Side-chain changes in a minibinder for 2-C-methyl-D-erythritol 2,4-cyclodiphosphate synthase

The target was 2-C-methyl-D-erythritol 2,4-cyclodiphosphate synthase, with the sequence: MRIGFGEDAHRLEPGRALWLGGVEIPSERGAVAHSDGDVVLHALCDALLSACALGDIGALFPDTDPRWKGLESRVILEAALARVAGMGYRVSQVSGVVTLDKPKLGPHRAAIQARLAGLLSLPPDRVGLTFKTSEGLAPDHVQARCVALLEAP

The starting design was a minibinder of 92 residues: MTEEDRRLGDKIERRFRKIAKRKGFSEKATDYALAFMRAVMLGEGPPIRLLYELVLNGSRNKKLSPELRKAIYAIAKLLKPEVKKYEARHGQ

A model of the two together, with the target as the first chain:
């Protein structure tokens, strides 16, 4: 078995879309990013790559390279999953924490879990999500942390 | 990533960008297909036959858009002769 950990964070600005785990969340503010800004998918990609000692997304796709402007995390996720499968592993379980002061994410839990489960080809009960606030310490940021458990077949 | 892996990636990218222009792939699909290949090559890159198989399987992944799948398939077609060259040199 292998375990991986990943995290990502972005500043929030008014008028930007907020994407979490492949779900657009109604929000007055969204992530400031060169990419789609989905901190959950970014953290998940890094967890998958870390579990296999492959490095991280930032090493491949630096913010300074215009080829990657607007790059969707879903494309990188599918490549990471393909590489994991090519090494003889599959994703067994994911656990994640999203830290966001506003808006509240509880109403969106089922949608985010279902989308992540679909992307990972897992049952929804293998995708755990916890939502936290920063307690006012970082009101202008969104953060995600993910752990991925991989199994050999 | 080894220097050999980087050179292969650069060769395939140059050839693919020419094909993408002729076939009319969007810049987004072109860049995303290359990002997919580069992500598969990450770390100590897979043997060239496995790289080809992973890219080819990516071209069949229905979680990706049809345009992106066609672009990835064009990359797979560029990798196939490189597999044959490598295997001919190494007795495969």
């Amino acid at each position: 078995m292998r375990i991986g950990f990943g995290e990502d964070a972005h500043r929030l600005e008014p008028g930007r879309a907020l994407w979490l785990g492949g779900v657009e969340i109604p929000s007055e503010r969204g992530a400031v990013a060169h990419s789609d800004g989905d901190v959950v998918l970014h953290a998940l990609c890094d967890a998958l790559l870390s579990a296999c000692a492959l490095g991280d997304i930032g090493a491949l796709f630096p913010d300074t390279d215009p080829r990657w402007k607007g790059l969707e995390s879903r494309v990188i996720l599918e490549a990471a999953l393909a590489r994991v499968a090519g090494m003889g592993y599959r994703v067994s379980q994911v656990s994640g924490v999203v830290t966001l002061d506003k808006p509240k994410l509880g109403p969106h839990r089922a949608a985010i879990q279902a989308r992540l489960a679909g992307l990972l080809s897992l049952p929804p009960d293998r995708v755990g999500l916890t939502f936290k606030t920063s307690e006012g310490l970082a009101p202008d940021h969104v953060q995600a942390r993910c752990v991925a458990l991989l199994e050999a077949p | 990533m080894t220097e050999e892996d980087r050179r292969l990636g650069d060769k395939i990218e140059r050839r693919f960008r020419k094909i993408a222009k002729r076939k009319g792939f969007s810049e987004k699909a072109t860049d995303y297909a290359l990002a997919f290949m580069r992500a598969v090559m990450l770390g100590e890159g897979p043997p060239i036959r496995l790289l080809y198989e992973l890219v080819l399987n990516g071209s069949r992944n229905k979680k990706l858009s049809p345009e992106l799948r066609k672009a990835i398939y064009a990359i797979a077609k560029l990798l196939k002769p490189e597999v044959k060259k490598y295997e001919a040199r190494h007795g495969q």

The site on the target was made of helices and their adjoining loops. Target residues Leu60, Phe61, Trp68, Leu71, Val75 and Ala79 formed a nonpolar surface, bordered by the charged Arg67, Glu72, Glu78 and Arg83. The binder laid its second helix along this surface, with further contacts from its loops and other helices. All structures and binding outcomes described here came from computation, not experiment. Each mutant was built on and compared with the best design so far, called the reference.

Phe36→Tyr, in the binder's second helix, made the modelled interaction stronger. Both rings rested against target Glu78 and Ala79, so the contacts did not explain the gain. One possibility is that a ring bearing a hydroxyl better suited the boundary between nonpolar and charged surface. This mutant became the reference.

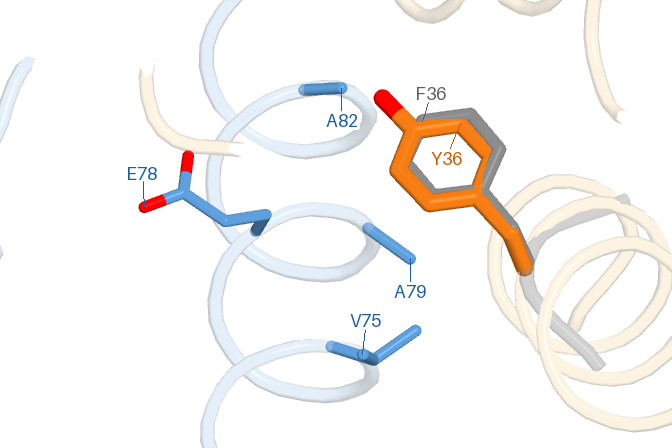
Phe36→Tyr, with the old side chain in gray, the new one in orange, and target Val75, Glu78, Ala79 and Ala82 in blue. The close-ups each come from a single predicted structure, whose polar contacts are dashed; the text follows the consensus of the predictions, so the two can differ.

With Ala35→Thr, one residue earlier in the same helix, computed binding went down sharply. The alanine methyl had nestled against target Phe61, Trp68 and Leu71, whereas the mutant could not be placed reliably on the target. Threonine branches right beside the backbone and carries a hydroxyl, and either feature may have been hard to accommodate among these hydrophobic groups. Ala35 was kept.

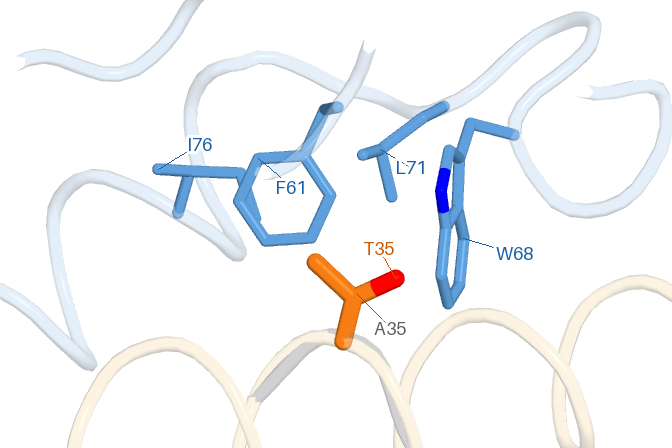
Ala35→Thr, laid onto the reference pose beside target Phe61, Trp68, Leu71 and Ile76.

The loop mutation Lys63→Phe left the modelled interaction much weaker. Lysine had lain against target Glu78 and formed hydrogen bonds with Ser121 and the backbone of Gly118 and Leu119, while its own backbone bonded to target Arg74. No dependable bound arrangement emerged for the mutant. A phenyl ring cannot replace the hydrogen bonds of an amino group, which probably contributed to the loss, and Lys63 stayed.

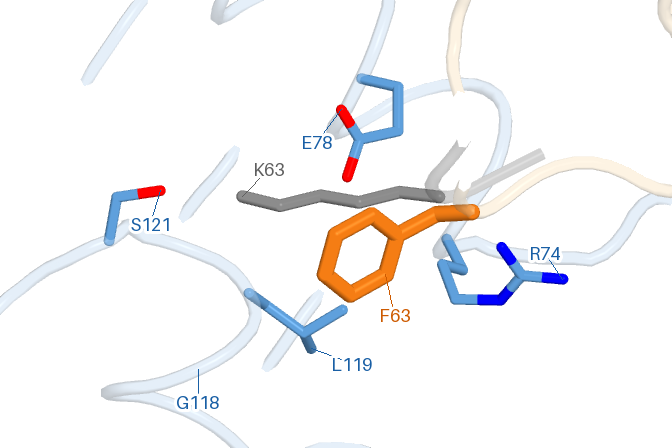
Lys63→Phe, superimposed on the reference pose with target Arg74, Glu78, Gly118, Leu119 and Ser121.

Tyr32→Asn, in the second helix, raised computed binding by a large margin. Tyrosine had covered target Gly70, Leu71, Glu72 and Val75, with hydrogen bonds to the backbone of Gly70 and Glu72. Asparagine gave up Gly70 but still touched Leu71 and Val75 and bonded to the Glu72 backbone, and binder Lys28 now settled against Glu72. The shorter side chain may have met that backbone with less crowding, a reminder that touching more of the target need not mean fitting it better. Asn32 joined Tyr36 in the reference.

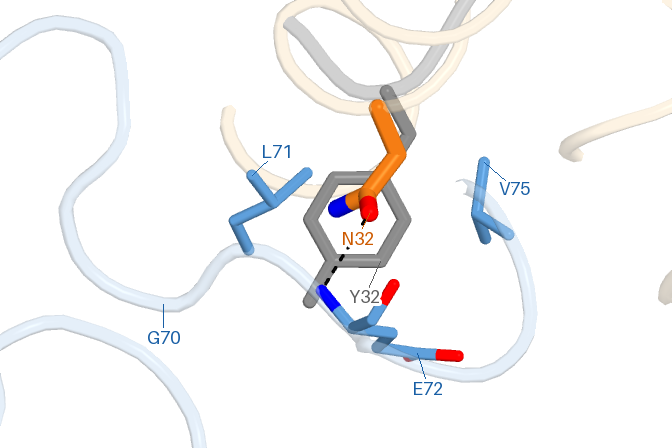
Tyr32→Asn beside target Gly70, Leu71, Glu72 and Val75.

Computed binding went down with Val40→Ala, at the end of the second helix. The hydrogen bond from this residue's backbone to target Arg83 survived, but the contact with target Ala79 disappeared. Alanine was apparently too short to cover that nonpolar spot, so valine was retained.

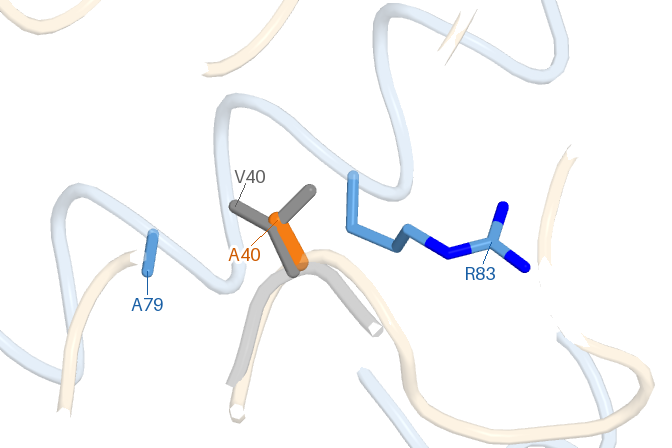
Val40→Ala with target Ala79 and Arg83.

Asn61→Arg, in a binder loop, weakened the modelled interaction. A hydrogen bond to target Glu78 became a salt bridge with the same residue. Although a charge pair can look like an upgrade, it must repay the cost of stripping away water and immobilizing a long side chain, and here it may not have done so. The reference kept Asn61.

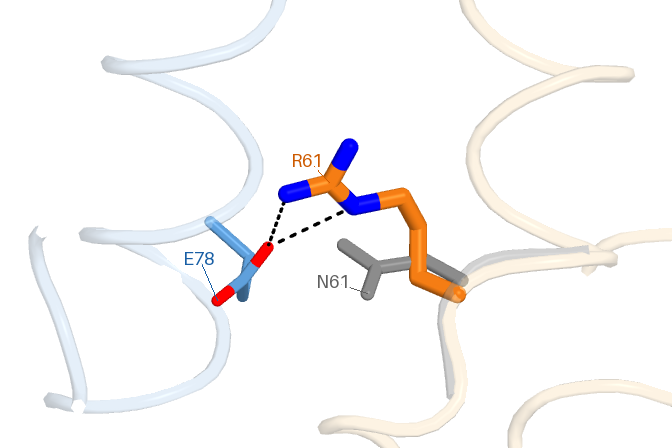
Asn61→Arg next to target Glu78.

In the loop after the second helix, Leu42→Glu lowered computed binding. Leucine had sat among target Leu49, Leu54 and Leu60. Glutamate held on to Leu60 and the backbone hydrogen bond to target Arg83, but exchanged the other leucines for contact with target Gly55 and a hydrogen bond to the Asp56 backbone. That polar bond seemed a poor substitute for a place in a hydrophobic cluster, and the mutation was dropped.

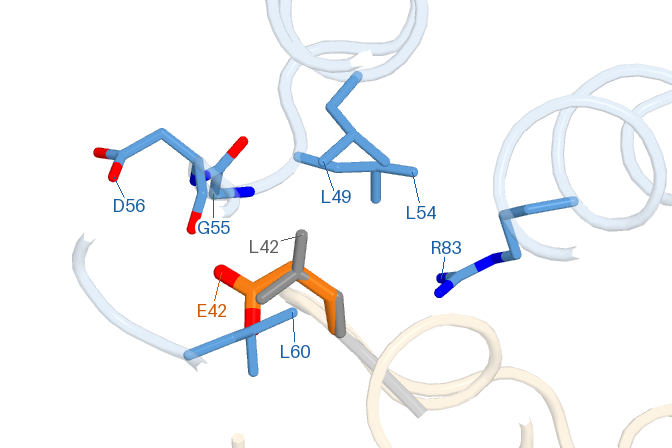
Leu42→Glu among target Leu49, Leu54, Gly55, Asp56, Leu60 and Arg83.

The modelled interaction got weaker with Glu13→Val, in the first helix. Glutamate had formed a salt bridge with target Arg67, while valine found no lasting partner on the target. Binder Arg38 gained contact with target Trp68 and a hydrogen bond to the Leu60 backbone, but these apparently did not make up for the missing charge pair. Glu13 remained.

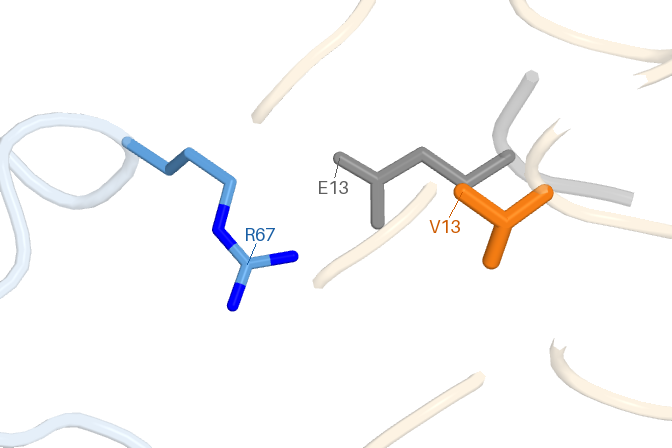
Glu13→Val near target Arg67.

Lys63→Arg left computed binding about where it was. Arginine lost the hydrogen bonds to target Gly118, Leu119 and Ser121, but stayed against target Glu78, added a salt bridge to it, and bonded through its backbone to target Arg74. Taken with the phenylalanine result, this suggested that the loop position suited a long, positively charged side chain, which could use either set of partners. Lysine stayed in the reference.

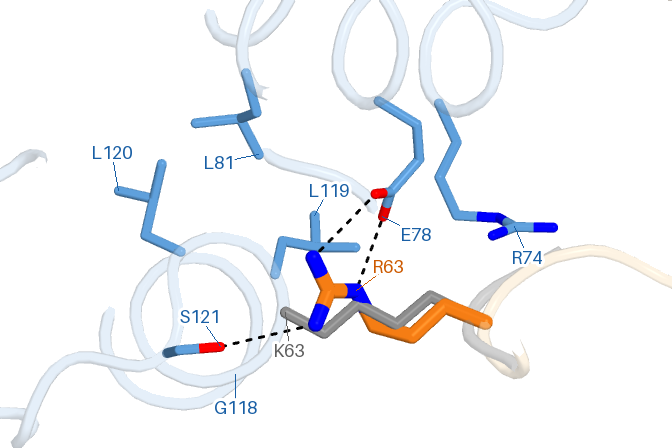
Lys63→Arg with target Arg74, Glu78, Leu81 and the stretch from Gly118 to Ser121.

Gly43→Trp, in the loop following the second helix, sent computed binding steeply down. Glycine had only grazed target Leu54. Tryptophan lay against target Gly55, and the neighboring binder Leu42 lost its backbone hydrogen bond to target Arg83. Glycine allows backbone shapes that other residues resist, so the bulky replacement may have distorted the loop. Gly43 was preserved.

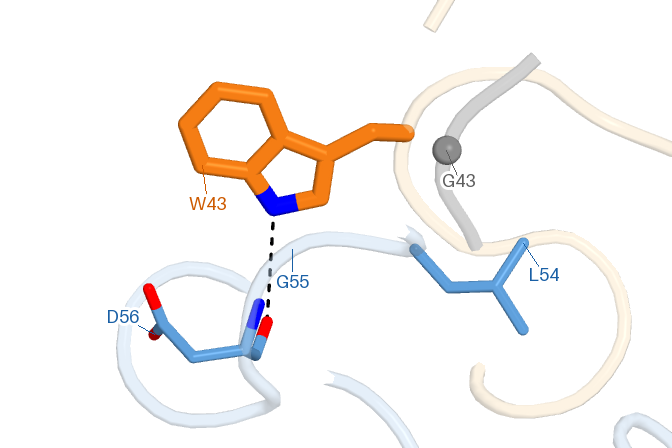
Gly43→Trp beside target Leu54, Gly55 and Asp56.

The mutant carrying Ala35→Met had a weaker modelled interaction than the reference. Methionine kept the contacts with target Phe61, Trp68 and Leu71 and extended to Val75 and Ile76, while binder Leu54 reached target Gly86. The added contacts did not account for the decline, though crowding could have. A flexible, nonpolar chain may have adapted better than threonine had, but alanine outperformed both and was kept.

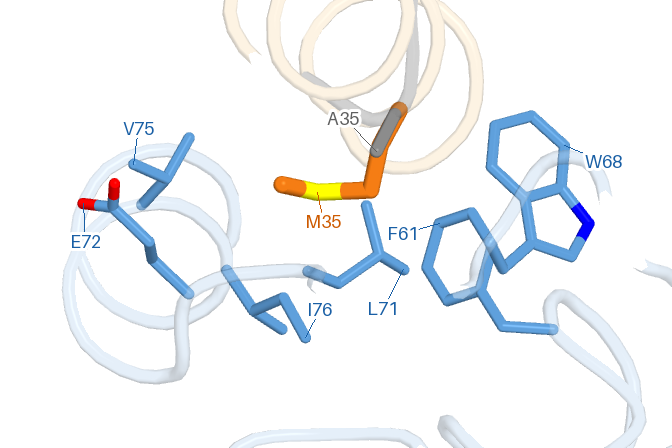
Ala35→Met among target Phe61, Trp68, Leu71, Glu72, Val75 and Ile76.

Pro46→Tyr, in the loop beyond the second helix, made no appreciable difference to computed binding. Tyrosine leaned on target Arg83 as proline had. Elsewhere, binder Leu34 gained contact with target Trp68, and the backbone of binder Glu44 lost its hydrogen bond to Arg83. These changes may have offset each other, and the reference was unchanged.

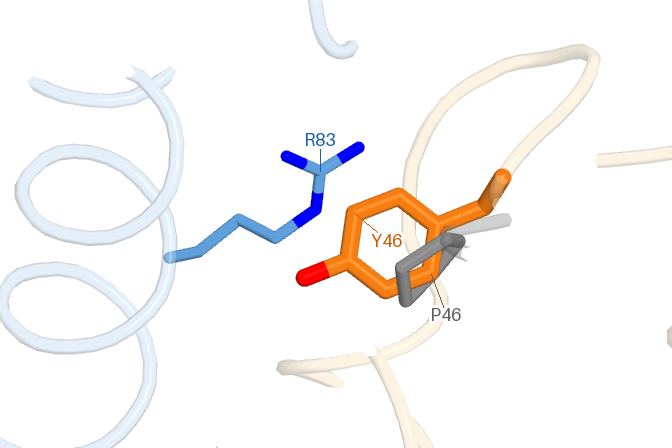
Pro46→Tyr next to target Arg83.

At the same position, Pro46→Ile strengthened the modelled interaction. Isoleucine also rested on target Arg83, and the binder's Glu44 hydrogen bond was again lost. This time, however, binder Glu13 pressed against target Arg67 and binder Leu54 met target Gly86. An open aliphatic side chain may have suited the hydrocarbon stem of Arg83 and let the binder seat better overall. Ile46 was carried forward with Asn32 and Tyr36.

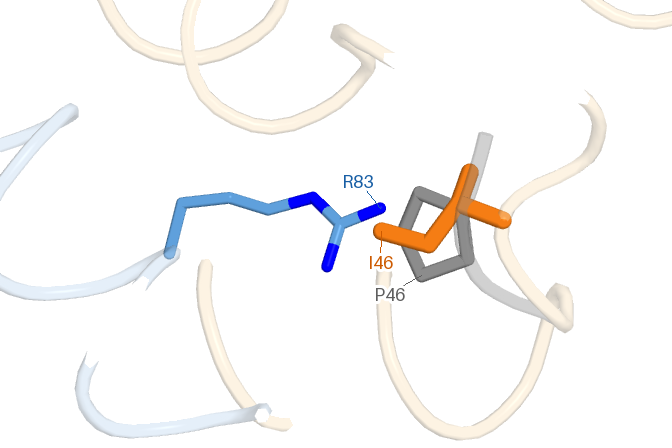
Pro46→Ile next to target Arg83.

Computed binding went up with Ala39→Val, in the second helix. Alanine had touched target Phe61 and Ile76. Valine kept both and also reached target Leu60, Ala79 and Ala80, while binder Arg38 gained contact with Leu60. Unlike Ala35 a turn away, this alanine had apparently left hydrophobic space unfilled. Val39 entered the reference.

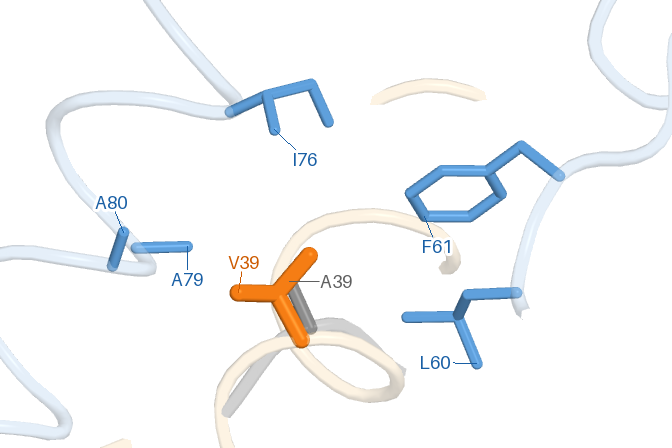
Ala39→Val among target Leu60, Phe61, Ile76, Ala79 and Ala80.

With Ile46→Leu, the modelled interaction held roughly steady. Leucine maintained the contact with target Arg83, although binder Leu42 no longer touched target Leu54. The similar showing of the two isomers suggested that aliphatic character mattered more at this loop position than the placement of the branch. Isoleucine was retained.

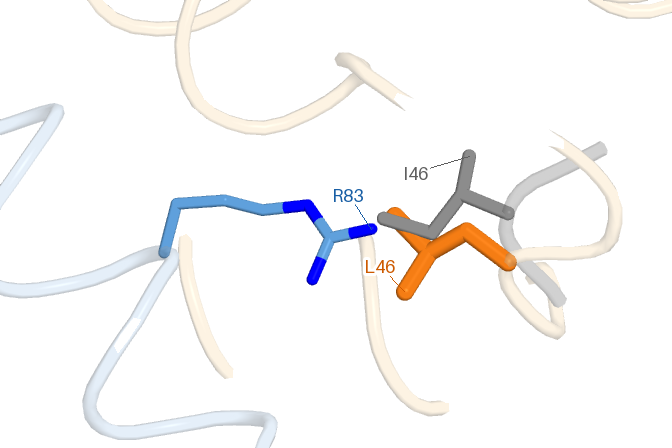
Ile46→Leu next to target Arg83.

The best design overall carried Tyr32→Asn + Phe36→Tyr + Ala39→Val + Pro46→Ile. Its computed binding was far above that of the starting design, and its interface was predicted with confidence.

Its sequence was: MTEEDRRLGDKIERRFRKIAKRKGFSEKATDNALAYMRVVMLGEGIPIRLLYELVLNGSRNKKLSPELRKAIYAIAKLLKPEVKKYEARHGQ

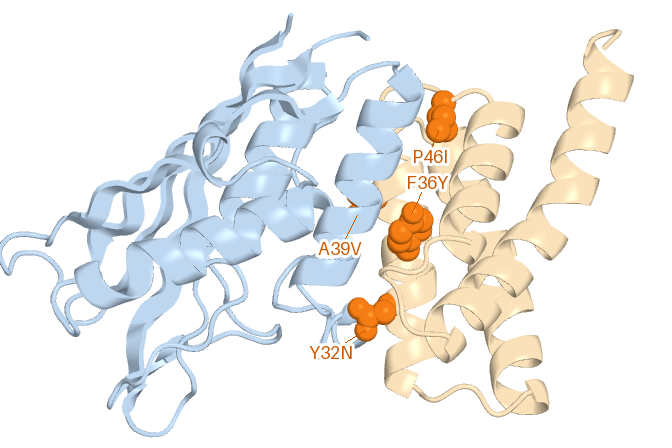
The whole final complex, with the target in pale blue, the binder in pale orange, and binder Asn32, Tyr36, Val39 and Ile46 as orange spheres.

Taken together, the predictions favored a second helix whose side chains were closely sized to the target's nonpolar surface. That meant a small alanine at binder position 35 against target Phe61, Trp68 and Leu71, a valine at 39 spanning target Leu60, Phe61 and Ile76, and a valine at 40 reaching target Ala79. At the edge of that surface, they preferred a compact asparagine at 32, bonded to the target's Glu72 backbone, and tyrosine over phenylalanine at 36.

Around this helix, the predictions favored an acidic residue at binder position 13 for target Arg67, leucine at 42 for the target's leucine cluster, glycine at 43, and isoleucine or leucine at 46 against target Arg83. Near target Glu78, they supported asparagine at 61 and lysine or arginine at 63. The changes to avoid, because they lowered computed binding, were enlarging position 35, shortening 40, removing the charge at 13, introducing a charge at 42 or 61, and placing an aromatic ring at 43 or 63.